The target is bacterial ribosome-binding factor A.

Target sequence: MPTQRMRQINSLLRDYFATAFMRLVELPPGVVVSVTKVHTTADLHYSTVFLSIVPDDQAGSTLQLIQKHTLDIIHDVVDHITFRSVPRFRFVLDDTERKAAQIERLLDSLPKIE

Starting binder: QFELPEDPEEAKKLFVKEQPEMYKEEGGTEELAEAIFDAAIEYAKENGESLEEGYNLAMYAMGRYLN

Folding the sequences together gives this model.
């Protein structure tokens, strides 16, 4: 689990990005985008924003649309940030549930590390 | 905005730096992160997937392993 400070930073970023997507990206009818989590490095240099996009058959095209607005979205979010350093962001689909079997096979293949 | 390093070794350094610290209280270590990253990149190569797809798979696996 991240530290308390990192949890607060990730929660703020999640809220800021959710708001920015709603204001700046015109989504097709019936498409819903959610920010499921934000992972930010402790040194605040990098941050990965995980997105859930429904329905699945529009997830790829919708991610591309969001990525076309990356600069506008980031500018909107950065205006709310009072951190010492502003991370570089990337947007990715949260594929965890769809990839669950692949993840389990990968974990089973690891040598015993404890 | 950033893109992952195109060099797999630089991408590995980033993953091994980032992930253990993010999961420190759950038992994340550099040794675990290296093993997960290497397995995920090998999987991606075997399935014709990009370095970014392998990196993301490694991130999912790290969270799943420690939870």
């Amino acid at each position: 689990m991240p530290t308390q400070r990192m949890r607060q930073i990730n929660s703020l970023l999640r809220d800021y990005f959710a708001t920015a997507f709603m204001r700046l990206v015109e989504l097709p009818p019936g498409v819903v985008v959610s920010v499921t989590k934000v992972h930010t490095t402790a040194d605040l240099h990098y941050s990965t924003v995980f997105l859930s996009i429904v329905p699945d058959d529009q997830a790829g095209s919708t991610l591309q649309l969001i990525q076309k607005h990356t600069l506008d979205i980031i500018h909107d979010v950065v205006d709310h940030i009072t951190f010492r350093s502003v991370p570089r962001f990337r947007f990715v689909l949260d594929d965890t549930e769809r990839k669950a079997a692949q993840i389990e096979r990968l974990l089973d293949s690891l040598p015993k590390i404890e | 905005q950033f893109e992952l390093p195109e060099d797999p070794e630089e991408a590995k350094k980033l993953f091994v730096k980032e992930q253990p610290e993010m999961y420190k209280e759950e038992g994340g270590t550099e040794e675990l992160a290296e093993a997960i990253f290497d397995a995920a990149i090998e999987y991606a190569k075997e399935n014709g997937e990009s370095l970014e797809e392998g990196y993301n798979l490694a991130m999912y696996a790290m969270g799943r392993y420690l939870n």

Every structure and binding change described here is a computer model's prediction, and none has been observed in an experiment.

## Mutant 1

We begin with Gln1→Asn and Glu18→Asp in the binder. Gln1, at the tip of the chain, only brushes the target around Ile74 and Arg88, while Glu18, in helix 1, rests against the target's Thr41.

This mutant is predicted to bind better, and replaces the starting design as our reference. Asn1 remains loosely engaged, but Asp18 keeps Thr41 and adds a hydrogen bond to the target's His39, as does the binder's Gln19. The shorter acid may suit this polar patch, though the mutations are not tested separately.

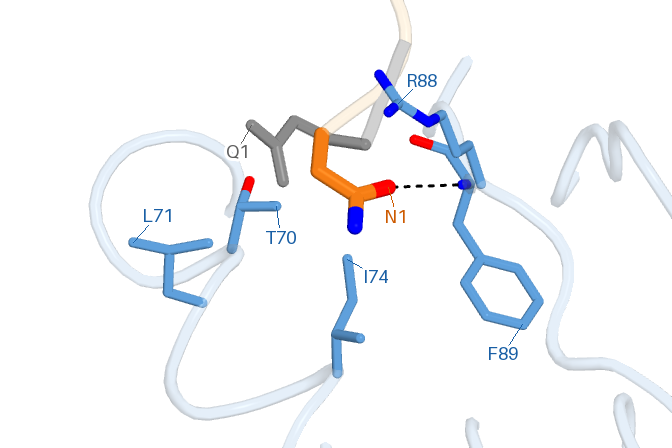
Gln1→Asn near the target's Thr70, Ile74, Arg88 and Phe89, with the old side chain gray, the new one orange and target residues blue. Only one of the repeated predictions is pictured each time, with dashes for its possible hydrogen bonds; the text follows the consensus of the predictions, so the two can differ.

## Mutant 2

Next come Tyr43→Leu in helix 2 and Met59→Lys in helix 3. Tyr43 contacts and hydrogen-bonds to the target's Gln102, and Met59 lies against its His39 and Phe50.

The pair underperforms in silico, so the reference stays. The model cannot place this binder reliably. One plausible cost is putting a charge where methionine covers aromatic rings.

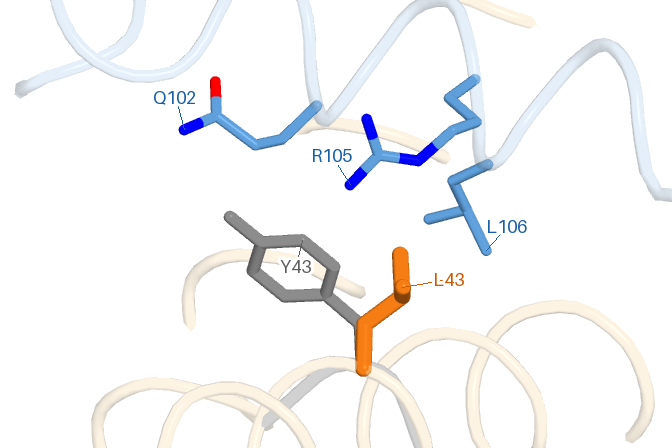
Tyr43→Leu, overlaid on the reference pose, with the target's Gln102, Arg105 and Leu106.

## Mutant 3

Now consider Leu4→Thr and Glu21→Lys. Leu4, in the binder's opening loop, leans on the target's Arg90, and Glu21, in helix 1, grazes its Ala42.

The mutant ranks worse and is dropped. Thr4 hydrogen-bonds to Arg90 and Lys21 reaches the target's Met1, but the binder's Glu26 loses its hold on that methionine. Leucine's fit against the arginine may be worth more than a polar bond.

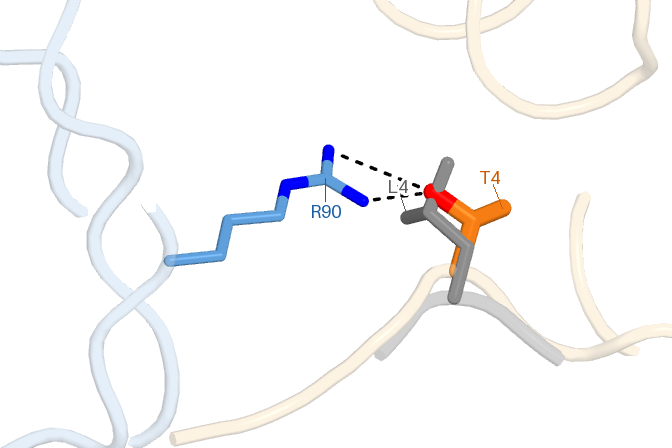
Leu4→Thr beside the target's Arg90.

## Mutant 4

Here we have Glu25→Tyr and Tyr65→Phe. Glu25 sits in a loop, hardly reaching the target's Met1. Tyr65, in helix 3, covers the target's Leu107 and Leu110.

Together they are predicted to be deleterious, and neither is kept. Tyr25 only skims the target's Pro2, Phe65 loosens from the leucines, and the hydrogen bonds to His39 disappear. Tyrosine's hydroxyl may help seat the ring at 65.

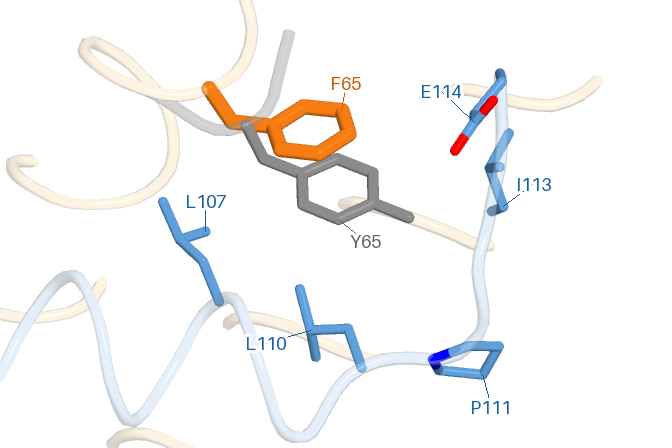
Tyr65→Phe with the target's Leu107, Leu110 and Ile113.

## Mutant 5

Take Ile36→Phe and Tyr55→Gln. From helix 2, Ile36 meets the target's Leu110; from helix 3, Tyr55 makes glancing contact with its Arg90.

This combination is predicted to bind far worse, and we discard it. No dependable complex emerges, so we can only suspect that phenylalanine crowds the target's helix or that the binder's fold misses Tyr55.

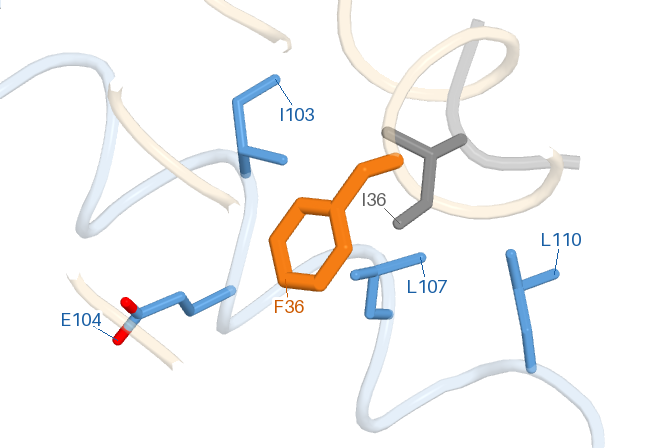
Ile36→Phe facing the target's Ile103, Leu107 and Leu110.

## Mutant 6

The mutations are Phe2→Tyr and Glu26→Ala, both in loops. Phe2 nestles among the target's Tyr46, Arg88, Phe89 and Arg90, pairing backbones with Phe89. Glu26 touches the target's Met1 and hydrogen-bonds to its backbone.

The mutant ranks worse, leaving the reference unchanged. Tyr2 holds the same site and adds a hydrogen bond to Arg90, but Ala26 lets go of the target, and the hydrogen bonds to His39 vanish. Those losses probably outweigh the gain.

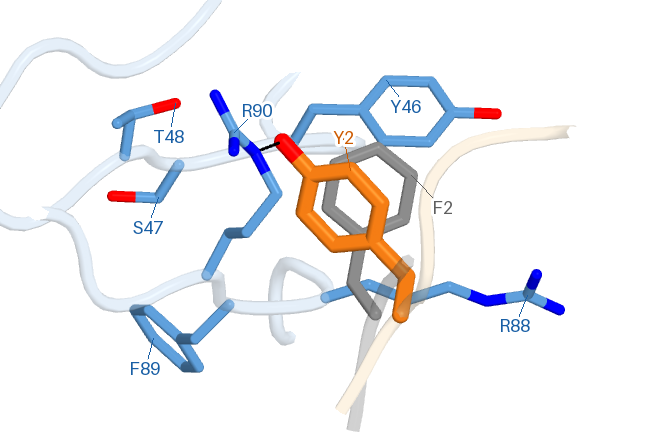
Phe2→Tyr among the target's Tyr46, Arg88, Phe89 and Arg90.

## Mutant 7

We turn to Gln19→Leu and Glu52→Phe. Gln19, in helix 1, hydrogen-bonds to the target's His39, and Glu52, in helix 3, forms a salt bridge with its Arg90.

The changes are predicted to be severely damaging and go no further. The binder's placement becomes uncertain. Neither hydrophobic side chain can make its predecessor's polar bond, which is a likely explanation.

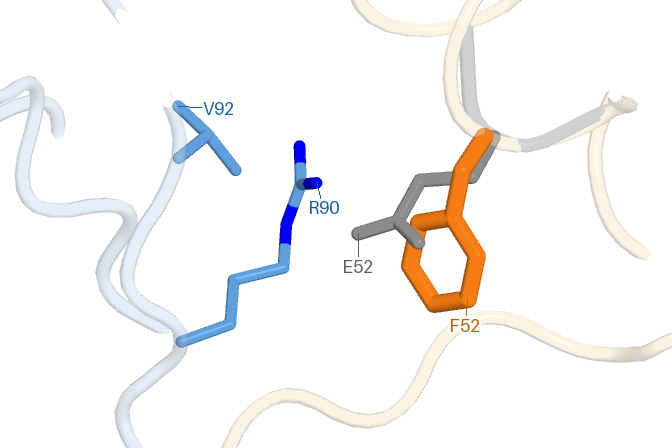
Glu52→Phe, overlaid on the reference pose, with the target's Arg90 and Val92.

## Mutant 8

This mutant carries Met22→Gln and Asn56→Lys. Met22, in helix 1, touches the target's Pro2 and His39, while Asn56, in helix 3, hydrogen-bonds to its Arg90.

It outperforms the reference in silico and takes its place. Gln22 stays against His39 and bonds to the backbone of the target's Thr40. Lys56 lies along the target's Phe50 and Val92, hydrogen-bonds to the Leu93 backbone and forms a salt bridge with Asp95. Lysine seems well matched here, with a greasy stem for the strand surface and a charged tip for the loop beyond, although Gln22 may share the credit.

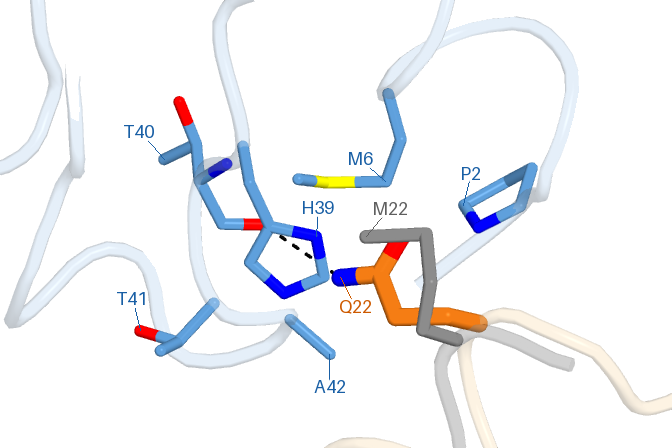
Met22→Gln near the target's Pro2, His39 and Thr40.

## Mutant 9

Now we try Phe2→Trp and Tyr43→Met. Phe2 still occupies its site between the target's Tyr46 and Arg90, and Tyr43 now rests against its Gln102 and Arg105.

The pair is predicted to be advantageous, giving us a new reference. Trp2 preserves the old contacts and adds hydrogen bonds to the target's backbone at Ser47 and Arg88. Met43 extends its contacts to the target's Leu106, which the binder's Ile36 now also meets. Tryptophan offers a larger ring and a hydrogen-bond donor, and flexible methionine can follow a helix surface; either could help.

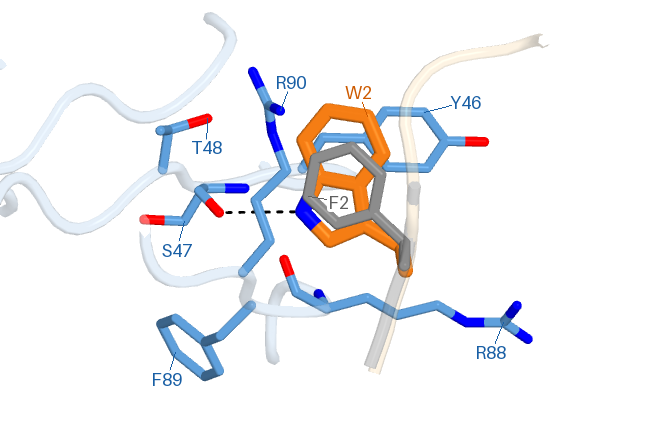
Phe2→Trp with the target's Tyr46, Ser47, Arg88, Phe89 and Arg90.

## Mutant 10

Both Met59→Asp and Tyr65→Phe fall in helix 3. Met59 covers the target's His39 and Phe50, and Tyr65 its Leu107 and Leu110.

This mutant ranks far worse and is set aside. Asp59 finds a salt bridge to the target's Lys37 and a hydrogen bond to His39, but abandons Phe50. Phe65 disengages, and the binder's Leu4, Gln19 and Gln22 lose contacts too. New polar bonds apparently cannot make up for the lost hydrophobic cover.

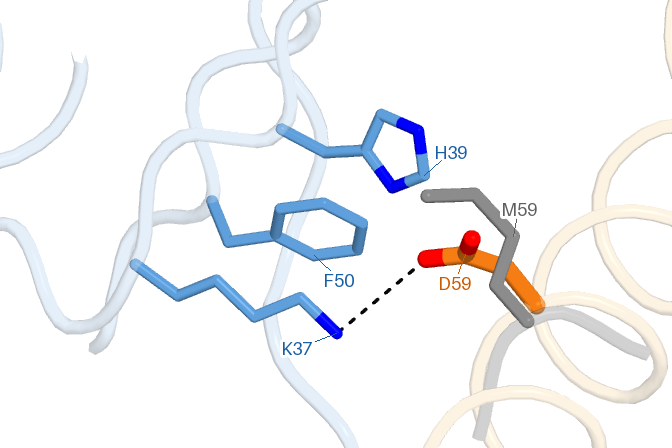
Met59→Asp with the target's Lys37, His39 and Phe50.

## Mutant 11

Next are Leu4→Phe and Leu32→Ile. Leu4 lies against the target's Arg90, and Leu32, in helix 2, against its Ile113.

Predicted binding is worse, so both leucines stay. Each new residue keeps the same partner, but the binder's Tyr65 shifts from Leu110 to Ile113, and Gln19 loses its bond to His39. Shape may matter even between hydrophobic residues, though these contacts offer no clear cause.

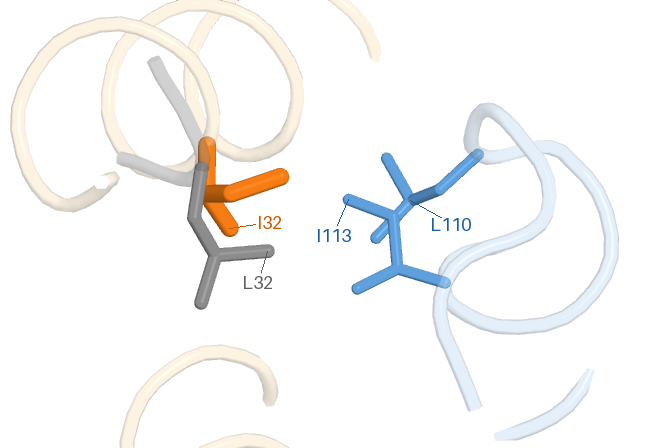
Leu32→Ile beside the target's Leu110 and Ile113.

## Mutant 12

Consider Glu49→Gln, in a loop, and Glu53→Leu, in helix 3. Both glutamates form salt bridges with the target's Lys99, and Glu53 also sits near the like-charged Asp95.

The exchange is predicted to be neutral, and the reference stands. Gln49 hydrogen-bonds to the target's Gln102, and Leu53 leans against Lys99. New contacts and relief from repulsion may roughly repay the lost salt bridges.

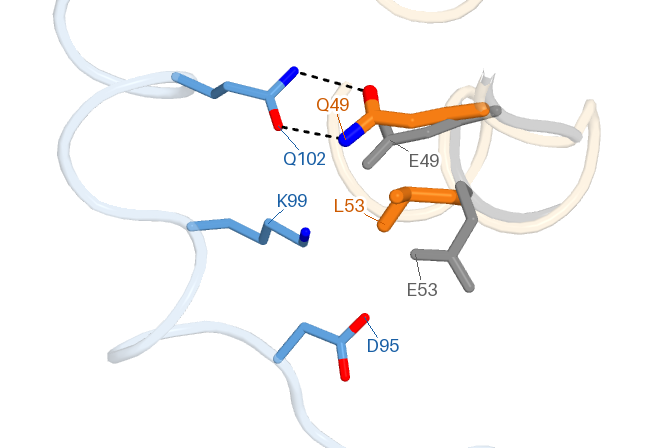
Glu49→Gln and Glu53→Leu with the target's Asp95, Lys99 and Gln102.

## Mutant 13

Here the mutations are Pro20→Val and Ala39→Lys. Pro20, in helix 1, has no lasting contact with the target. Ala39, in helix 2, touches the target's Leu106.

The mutant ranks better and becomes the reference. Lys39 keeps Leu106 and reaches the target's Ser109, while Val20 stays clear of the interface. The longer side chain probably covers more of the target's helix, and removing proline might also steady the binder's own.

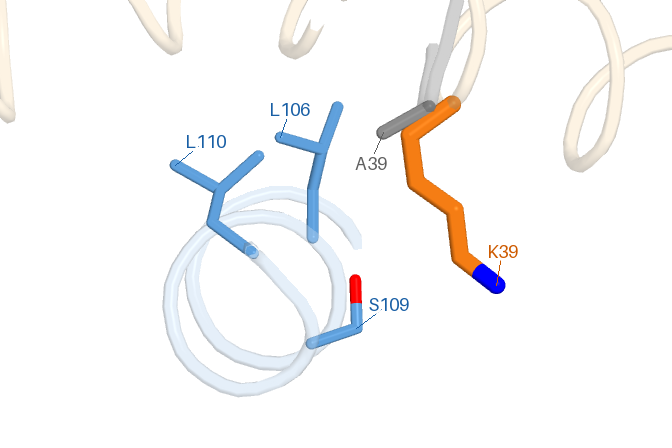
Ala39→Lys along the target's Leu106, Ser109 and Leu110.

## Mutant 14

We move to Glu21→Tyr and Tyr55→Gln. Glu21 now rests on the target's Ala42, and Tyr55 just reaches its Arg90.

These underperform in silico and are not adopted. Tyr21 adds contact with the target's Pro2, and Gln55 hydrogen-bonds to Arg90, so the contacts do not explain the decline. Gln55 also appears in mutant 5, which casts some suspicion on it.

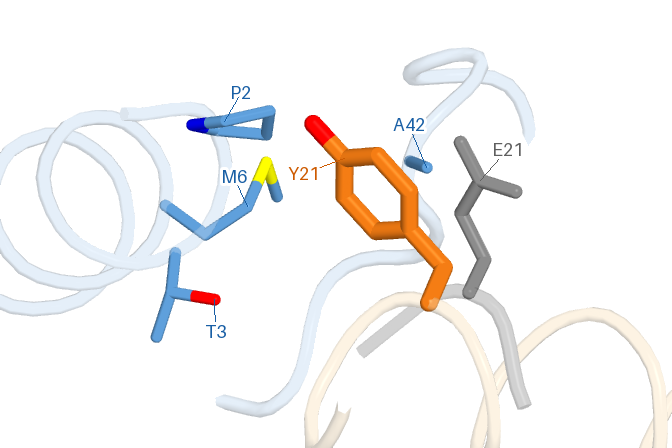
Glu21→Tyr near the target's Pro2, Thr3, Met6 and Ala42.

## Mutant 15

Now we pair Glu21→Asp with Glu25→Tyr. Glu21 contacts the target's Ala42, while Glu25 has no regular partner on the target.

The result is predicted to be beneficial, and this is our new reference. Asp21 only grazes the target's Met1 and Ala42, and Tyr25 stays unengaged, but the binder's Tyr60 regains a contact with the target's Phe50 that mutant 13 lacks. Any benefit seems indirect. Tyr25's presence here also points toward Phe65 as the trouble in mutant 4.

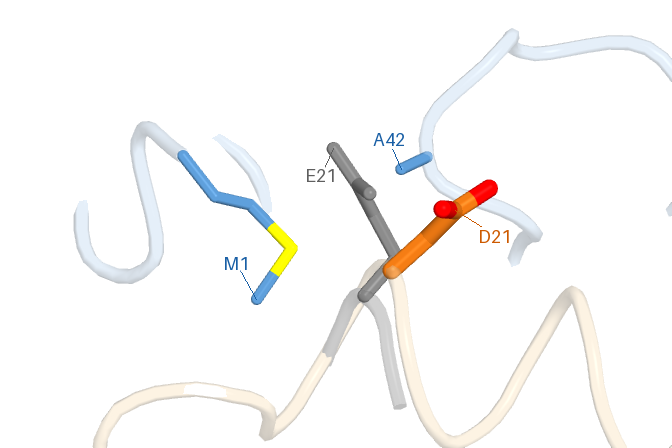
Glu21→Asp near the target's Met1 and Ala42.

## Mutant 16

Asn1→Gln and Trp2→Phe restore the binder's original tip. Asn1 now touches the target's Ile74 and Arg88 and hydrogen-bonds to the Phe89 backbone. Trp2 fills the neighboring site, bonding to the backbone at Ser47, Arg88 and Phe89.

This mutant is predicted to bind much worse, and we keep the reference. The model no longer settles on a trustworthy arrangement. Since the starting design docks with these same residues, the evolved interface may have come to depend on the newer anchor.

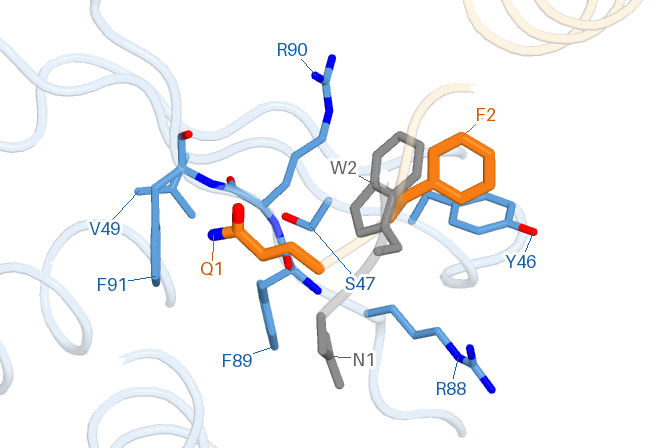
Asn1→Gln and Trp2→Phe, overlaid on the reference pose, with the target's Tyr46, Ser47, Arg88, Phe89 and Arg90.

## Mutant 17

Take Glu31→Leu and Leu57→Val. Glu31, in helix 2, skims the target's Ile113. Leu57, in helix 3, fits against its Gln102, Ile103 and Leu106.

The pair is predicted to be damaging and is left behind. Leu31 finds no stable partner, Val57 meets only the target's Lys99, and the binder's Lys39 and Arg64 lose contact with Ser109 and Ile103, respectively. Valine is probably too short to fill leucine's place.

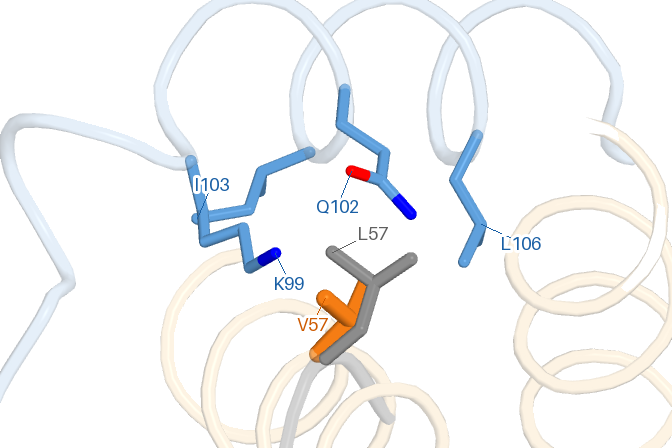
Leu57→Val with the target's Lys99, Gln102, Ile103 and Leu106.

## What the target wants

The best design is mutant 15, which also carries the mutations of mutants 1, 8, 9 and 13. It ranks far better than the start, and its interface is modelled with confidence.

Final binder: NWELPEDPEEAKKLFVKDQVDQYKYEGGTEELAEAIFDKAIEMAKENGESLEEGYKLAMYAMGRYLN

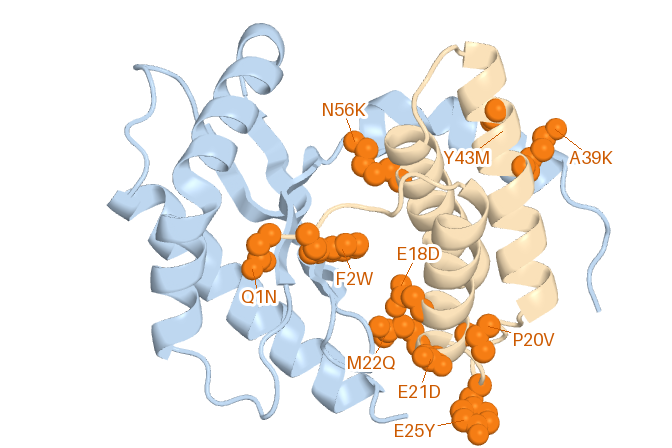
The final complex, with the target pale blue, the binder pale orange and side chains that differ from the start as orange spheres.

Because mutations come in pairs, individual preferences remain inferences. At the target's strand edge around Phe89, the predictions favor a binder tip of Asn1 and Trp2, combining backbone hydrogen bonds with a large ring. They favor flanking the target's Arg90 with Leu4 and acidic Glu52, and meeting its His39 with polar Asp18 and Gln22.

Over the target's Phe50, they favor uncharged Met59 and aromatic Tyr60, with Lys56 stretching to Asp95. Along the target's helix from Ile103 to Leu110, the binder's Ile36, Met43, Leu57 and Tyr65 supply hydrophobic cover, joined by the long side chains of Lys39 and Arg64. The acids at binder positions 49 and 53 appear replaceable.

The predictions argue against a charge at binder position 59, phenylalanine at 36, 52 or 65, a shorter residue at 57, and trading away hydrophobic contact just to gain a polar bond.